Biochemist: The target is a TY-Chap domain-containing protein from Aeromicrobium sp., with this sequence: MPDDPFQDHLRAALASLVPGSFLLLEETLPERRGLGRLLGRGTPGRFVQARRDEDGADLLLEAIGPAGLGGGHPMDDTTLARLRSLGWLAPGDAGWAQVGGPLLRVFLPWSDLDRAAAMLVDTLRTLDVDPDTVRTTLG

The starting minibinder is: SEEEEARELERRIRRLLRRLRGRDEAARFYRAALRARLRSLRAGRRNVESVSFRFGGRTSIISARILLRMAAYDARQRAARRR

Computed backbone of the complex, before any changes:
């Protein structure tokens, strides 16, 4: 029984990725926030993304990281602990190798699309993002 | 006009680059992404959804909109720590 049409949609989108392509899910925020508003006066929008690597074997999942580690989300310790329990690594964690910037990261086998889709959805929920505000980009 | 908006965005990116001077990974990431965005603006690509760039031997991708917000947020946090 499908229990989340949004998750089903994301699984289908992930399955459509060719090597090197990506899926980006981002919270939409008002673009014209006040007074000639320079982009970035508030906190950044929350996001998750998945990229199929150039060899096609792996998905790299990434999410907005905690502000204290150079990311953009004012994330409390409880939220970060929950994201780690989903499988995310933060900058500095054992196994977070690689230069990828101030993002949460994890590699999954591309064959593990159900887990990838669930992880993206569960992360947006943990970050308290309303699915109705999510913009999807395939590239 | 679109041309005036692109020039204002270019000036904003250059200001962010001056503020993000650290040697830490976050500063290096934002500068690499901002330089890639600047190159796209100078090539006439004003309405891109994402910025793709090389960082640490890997292709990285970030939303063009999120990039500016994250970089600006990080620059403000750095300034606040110096006070």
């Amino acid at each position: 029984m499908p229990d989340d049409p949004f998750q089903d949609h994301l699984r289908a989108a992930l399955a459509s990725l060719v090597p090197g392509s990506f899926l980006l899910l981002e919270e939409t925020l008002p673009e014209r926030r006040g007074l000639g508003r320079l982009l970035g006066r508030g906190t950044p929008g929350r996001f998750v993304q998945a990229r199929r690597d150039e060899d096609g074997a792996d998905l790299l999942l990434e999410a907005i990281g905690p502000a204290g580690l150079g990311g953009g989300h004012p994330m409390d310790d409880t939220t970060l602990a929950r994201l780690r329990s989903l499988g995310w690594l933060a900058p500095g964690d054992a196994g977070w190798a690689q230069v990828g910037g101030p993002l949460l990261r994890v590699f999954l086998p591309w064959s593990d699309l159900d887990r990838a889709a669930a992880m993206l959805v569960d992360t947006l929920r943990t970050l308290d993002v309303d699915p109705d505000t999510v913009r999807t980009t395939l590239g | 006009s679109e041309e005036e908006e692109a020039r204002e965005l270019e000036r904003r990116i250059r200001r962010l680059l001056r503020r993000l001077r650290g040697r830490d990974e976050a500063a290096r990431f934002y500068r690499a992404a901002l330089r890639a965005r600047l190159r796209s603006l100078r090539a006439g690509r004003r309405n891109v959804e994402s910025v793709s760039f090389r960082f640490g031997g890997r292709t990285s991708i970030i939303s063009a909109r999120i990039l500016l917000r994250m970089a600006a947020y990080d620059a403000r946090q750095r300034a606040a720590r110096r006070r």

Structural biologist: All the structures here are models, so every effect on binding is a prediction rather than a measurement.

Biochemist: What do R12Y and E25K do to the binder?

Structural biologist: They are predicted to be tolerated, with no real gain, so the starting design remains the parent, the best so far. In helix 1, Y12 rests on target L39, which arginine only grazed. In helix 2, K25 gives up glutamate's hydrogen bonds to the backbone of target G100 and G101 but finds one to A97. Gains and losses may cancel.

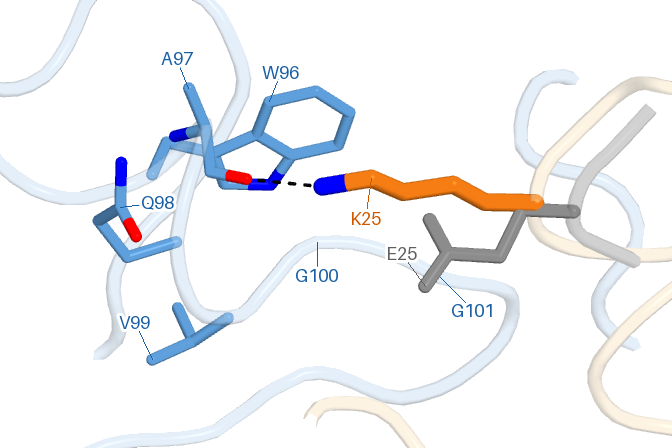
Binder swap E25K near target W96, A97, G100 and G101, with the old side chain gray, the new one orange and target residues blue. Here and below, any dashes link polar atoms that lie close in one sampled model; the discussion ignores those that don't recur across predictions.

Biochemist: How about A26H with R76E?

Structural biologist: The modelled interaction gets much weaker, and no reliable pose emerges. The parent's small A26 fits against target G70 and P102, where histidine may lack room. Its R76, in helix 3, hydrogen-bonds to the backbone of target G40 and G42, and glutamate cannot donate such bonds. Either swap could be responsible.

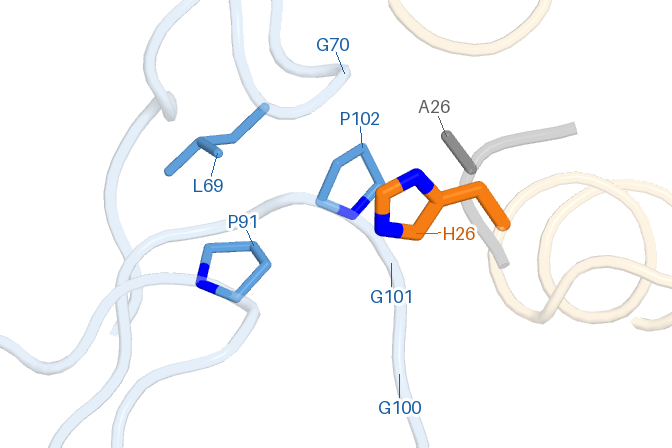
Binder swap A26H beside target G70 and P102.

Biochemist: And R58E with Y73I?

Structural biologist: That pair is predicted to be severely damaging, leaving the binder's placement uncertain. R58, in strand 2, sits near the like charge of target R105, so glutamate looks attractive, but the arginine also lies against target F107. Isoleucine, meanwhile, may not replace the broad ring that Y73 lays across target T43, P44 and A67.

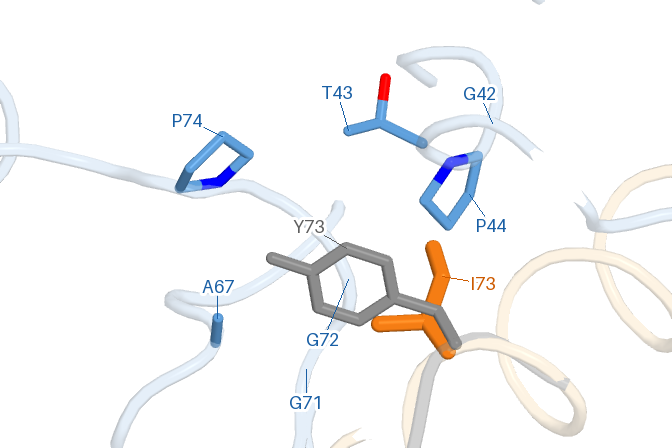
Binder swap Y73I, overlaid on the parent's pose, near target T43, P44 and A67.

Biochemist: What happens with F29K, I62T and R69Q?

Structural biologist: The modelled interaction weakens sharply, with no trustworthy pose. In the parent, F29 covers target G100 to P102, R69 reaches target L29, G40 and P44, and I62 just brushes target Q49. Losing the ring or the long arginine could strip away packing, but I can't separate the effects.

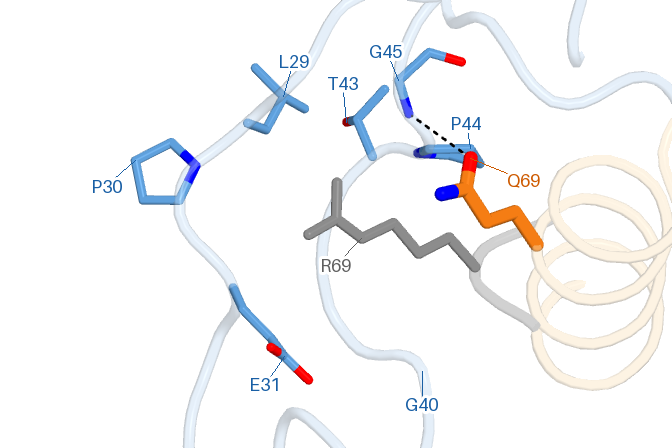
Binder swap R69Q near target L29, G40 and P44.

Biochemist: Suppose we take I61V, R65F and R76K.

Structural biologist: The modelled interaction gets weaker. V61 keeps isoleucine's contacts with target F22, R51 and Q49. However, F65 trades a salt bridge with target E26 for packing on R37, and K76 loses arginine's hold on the target backbone. Those polar losses are the likelier cause.

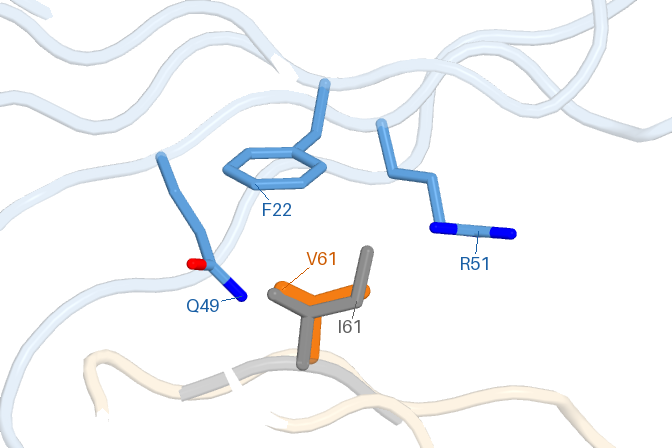
Binder swap I61V beside target F22, Q49 and R51.

Biochemist: What about the small swaps S63A and A72S?

Structural biologist: Together they are predicted to be damaging. Alanine lacks the hydroxyl through which S63 hydrogen-bonds to target E26, and S72 loses alanine's light touch on target G40. The missing bond is a plausible explanation, though it isn't tested alone.

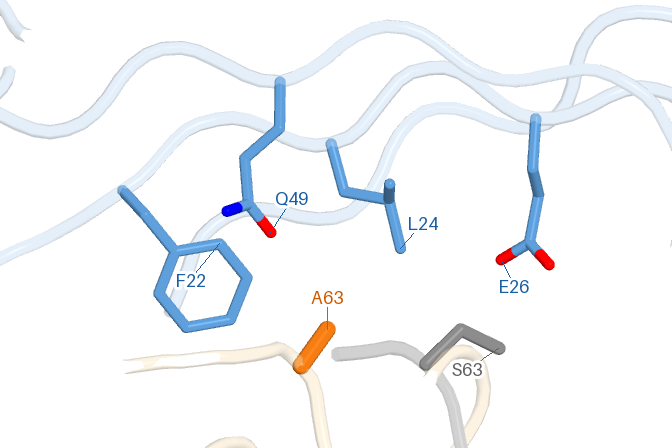
Binder swap S63A near target L24, E26 and Q49.

Biochemist: How do S50R, I61P and I62M fare?

Structural biologist: The modelled interaction becomes far weaker. R50 and P61 still meet target F22, and M62 skims target F47. But P61 loses target R51, and binder E25 loses its bonds to target G100 and G101. Proline lacks a backbone NH and suits strands poorly, so it may unsettle strand 2.

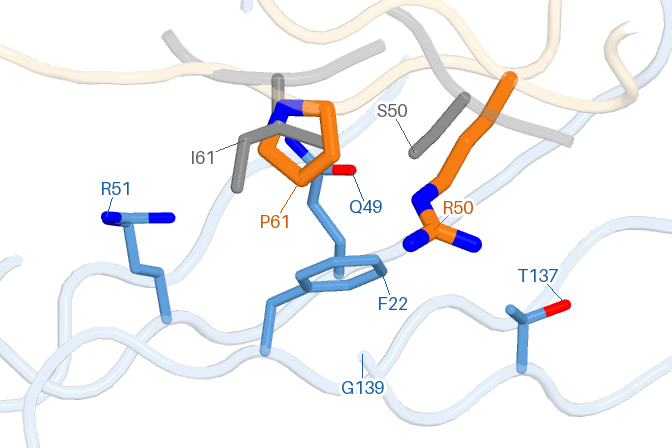
Binder swaps I61P and S50R near target F22, Q49 and R51.

Biochemist: And T59Y, S63A and R69D together?

Structural biologist: They are predicted to be very damaging, and the binder has no dependable pose. S63A again removes the hydroxyl that meets target E26, while aspartate probably cannot span R69's contacts with target L29, G40 and P44. T59 only grazes target R51, so tyrosine's effect there is unclear.

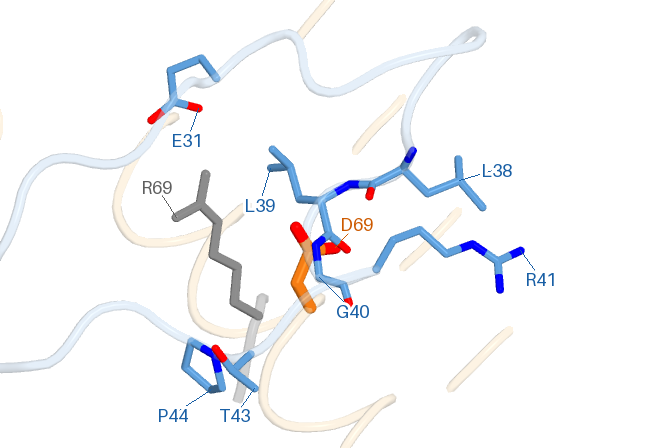
Binder swap R69D, overlaid on the parent's pose, near target G40 and P44.

Biochemist: What comes of E49D with R69H?

Structural biologist: A much weaker modelled interaction, and a shifted pose. D49, in a binder loop, settles against target T137. H69 hydrogen-bonds to the backbone of target G40 and G42 but loses L29. Elsewhere, binder E25 leaves target W96 and G101, and binder R15 approaches the like charge of target R41. The local gains seem to cost the wider fit.

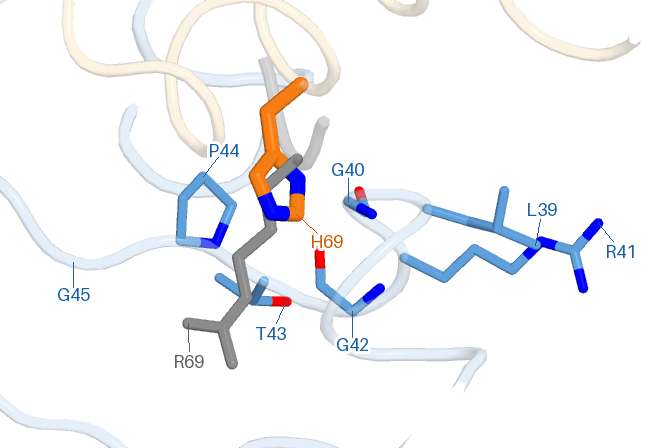
Binder swap R69H beside target G40, R41, G42 and P44.

Biochemist: Then R58Q and R65K?

Structural biologist: These are predicted to be heavily damaging, with no convincing pose. Glutamine removes the charge near target R105 but may lose the packing on F107. Lysine stays positive, yet may not reproduce R65's salt bridge with target E26. The parent's contacts don't fully explain so large a drop.

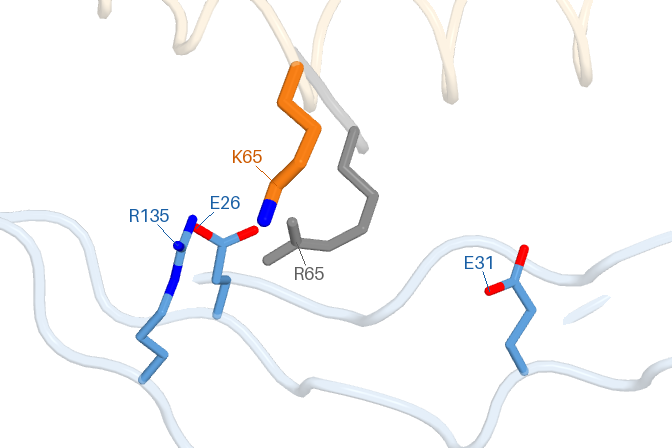
Binder swap R65K near target E26 and R135.

Biochemist: What of R15K, E49D and R65F?

Structural biologist: The modelled interaction weakens. Neither K15 nor D49 holds a steady contact with the target, and the residues they replace offered little. F65 hardly reaches target R37 and forfeits the salt bridge to E26, which I suspect matters most.

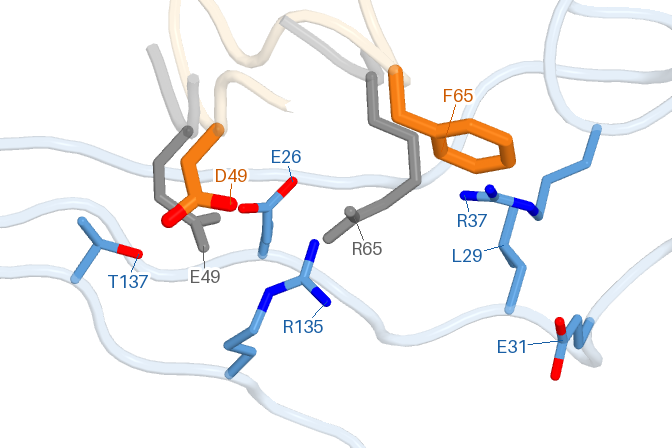
Binder swaps R65F and E49D near target E26, R37, R135 and T137.

Biochemist: How does F29L with R65E turn out?

Structural biologist: It is predicted to be strongly damaging. L29 keeps target P102 but loses G100 and G101, whose exposed backbone probably suits a flat ring. E65 forms a salt bridge with target R37 in place of arginine's with E26. Binder R58 also pairs with target D53, so new salt bridges alone don't ensure a better design.

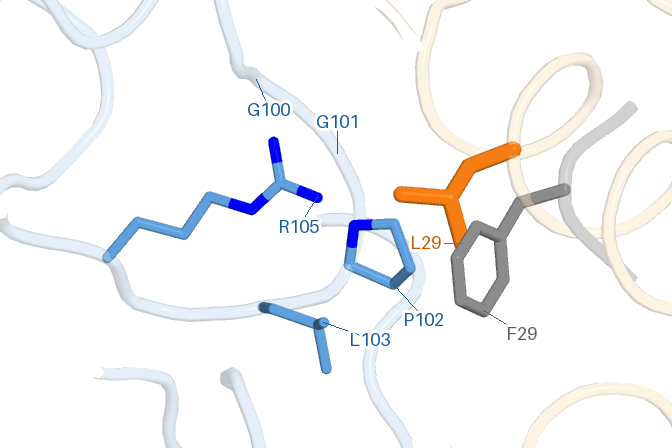
Binder swap F29L beside target G100, G101 and P102.

Biochemist: What about R12F, E25N and F29Y?

Structural biologist: The modelled interaction gets stronger, and this design becomes the parent. F12 gives target L39 a hydrophobic partner where arginine hardly touched it. N25 keeps target W96 and the backbone bond to G101, while Y29 keeps a ring on G101 and P102. Both shed some contacts, so the list of contacts only partly explains the gain, and no swap earns sole credit.

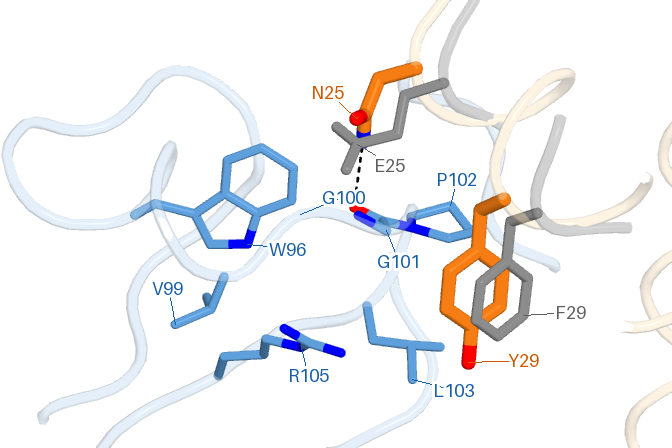
Binder swaps E25N and F29Y near target W96, G101 and P102.

Biochemist: From that parent, what do F12W and M70R do?

Structural biologist: They make the modelled interaction far weaker. W12 stays on target L39 and even adds a bond to its backbone. R70, in helix 3, keeps methionine's contacts with target P44 and F47 but loses L103. Placing a charge in that hydrophobic patch may be the main cost, though tryptophan's bulk could contribute.

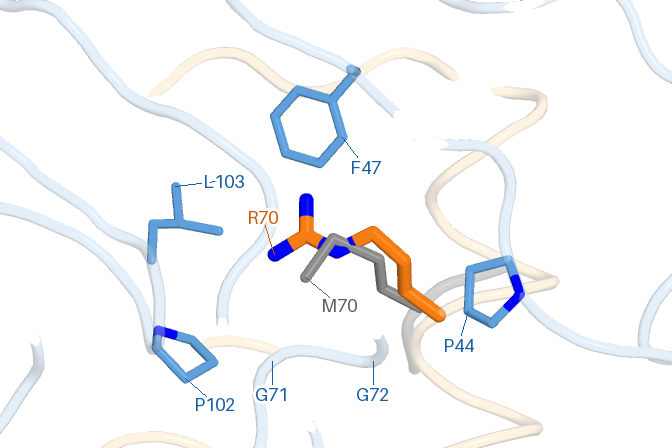
Binder swap M70R near target P44, F47 and L103.

Biochemist: And E49D with I66Q?

Structural biologist: That pair is predicted to be advantageous, and both swaps carry forward. I66 lay against target L24, E26 and F47. Glutamine retains F47 and hydrogen-bonds to target E26 and the G45 backbone, suiting a partly polar site. D49 rests on target T137. Since E49D also appears in designs that lose ground, I favor Q66 as the explanation, without proof.

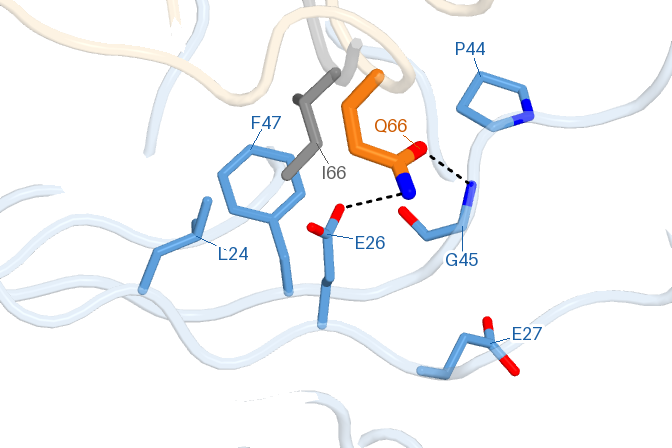
Binder swap I66Q beside target E26, G45 and F47.

Biochemist: What follows from I62S and L68R?

Structural biologist: The modelled interaction is much weaker, and the pose becomes unreliable. In the parent, I62 only brushes target F47 and Q49, and L68 target L38 and G40. Such light contacts don't explain the result; these hydrophobic residues may support the binder's own fold.

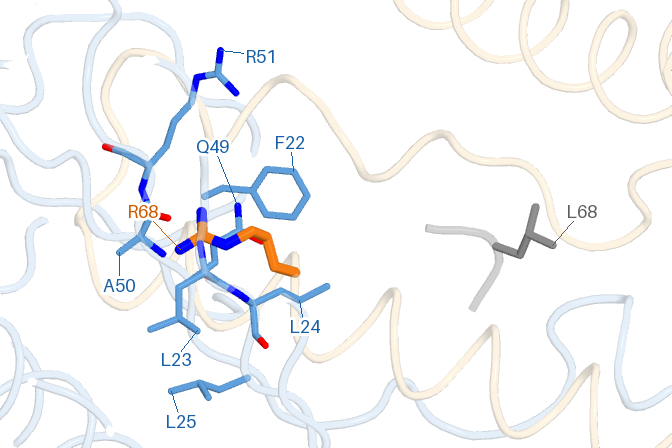
Binder swap L68R, overlaid on the parent's pose, with target F22, L24, Q49 and R51.

Biochemist: How about D74V and A75I?

Structural biologist: The modelled interaction strengthens, giving a new parent. In helix 3, I75 reaches target L39, which alanine did not. V74, like aspartate, only skims target G70, but carries no charge. Binder L9 and F12 gain target L35, and F12 also gains L38. A fuller hydrophobic cluster around these target leucines probably helps.

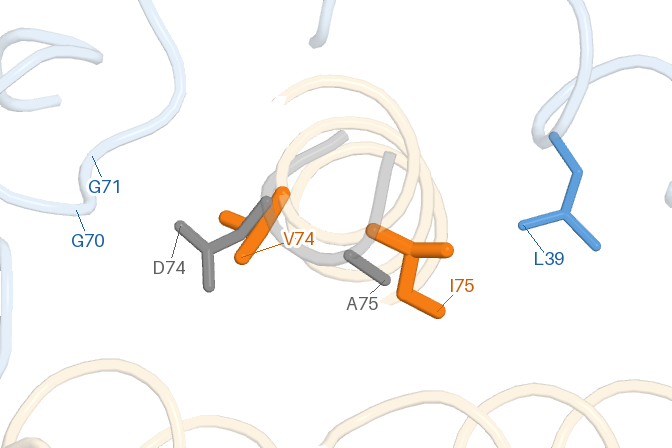
Binder swaps D74V and A75I near target L39, G70 and G71.

Biochemist: And G56I with L68F?

Structural biologist: They are predicted to be damaging, so the parent stands. I56, in a loop, presses on target V99, which glycine barely met, but F68 only grazes target L38. Binder F12 loses target L35, and binder R15 loses target L39. The ring may disturb that cluster, or the loop may need glycine's flexibility.

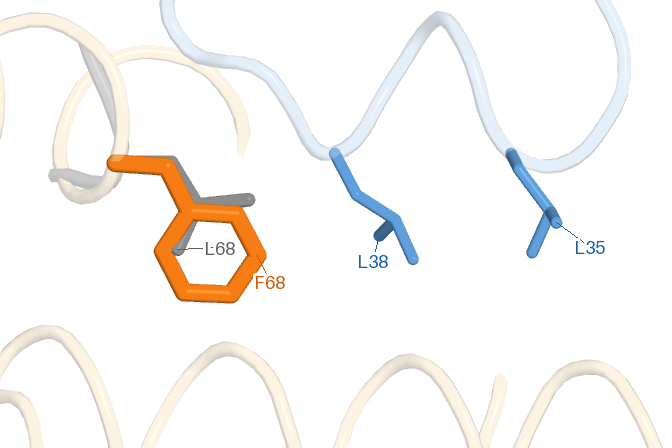
Binder swap L68F near target L35 and L38.

Biochemist: Which design is best overall?

Structural biologist: The one carrying R12F, E25N, F29Y, E49D, I66Q, D74V and A75I. Its modelled interaction is far stronger than the starting design's, and its interface is predicted with confidence. Its sequence is: SEEEEARELERFIRRLLRRLRGRDNAARYYRAALRARLRSLRAGRRNVDSVSFRFGGRTSIISARQLLRMAAYVIRQRAARRR

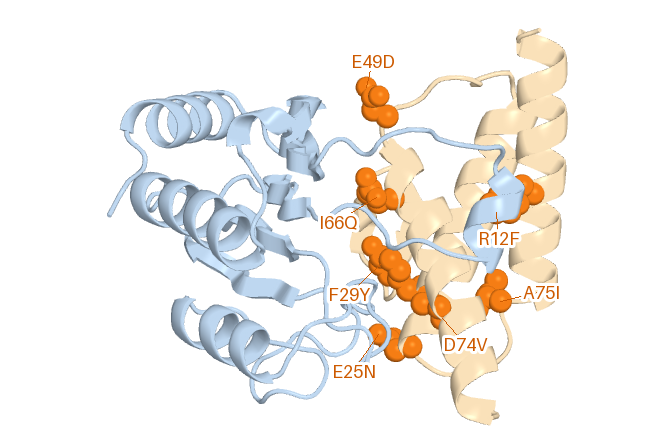
The final complex, with the target pale blue, the binder pale orange and side chains that differ from the start as orange spheres.

Biochemist: So what does this target want from a binder?

Structural biologist: The predictions favor hydrophobic side chains, notably binder F12 and I75, around target L35, L38 and L39. Along target G101 and P102, they favor an aromatic ring at binder position 29, a small residue at 26 and a hydrogen-bonding one at 25. Binder I61 holds strand 2 against target F22 and Q49, while S63, R65 and Q66 supply polar partners for target E26. Around target P44, the preference is for long R69, uncharged M70 and aromatic Y73, with R76 bonding to the nearby backbone.

They disfavor replacing the binder's arginines at 58, 65, 69 and 76, putting proline in strand 2, adding charge at 70, or making 62 and 68 polar. Most of these swaps come in combination, so each preference remains an inference.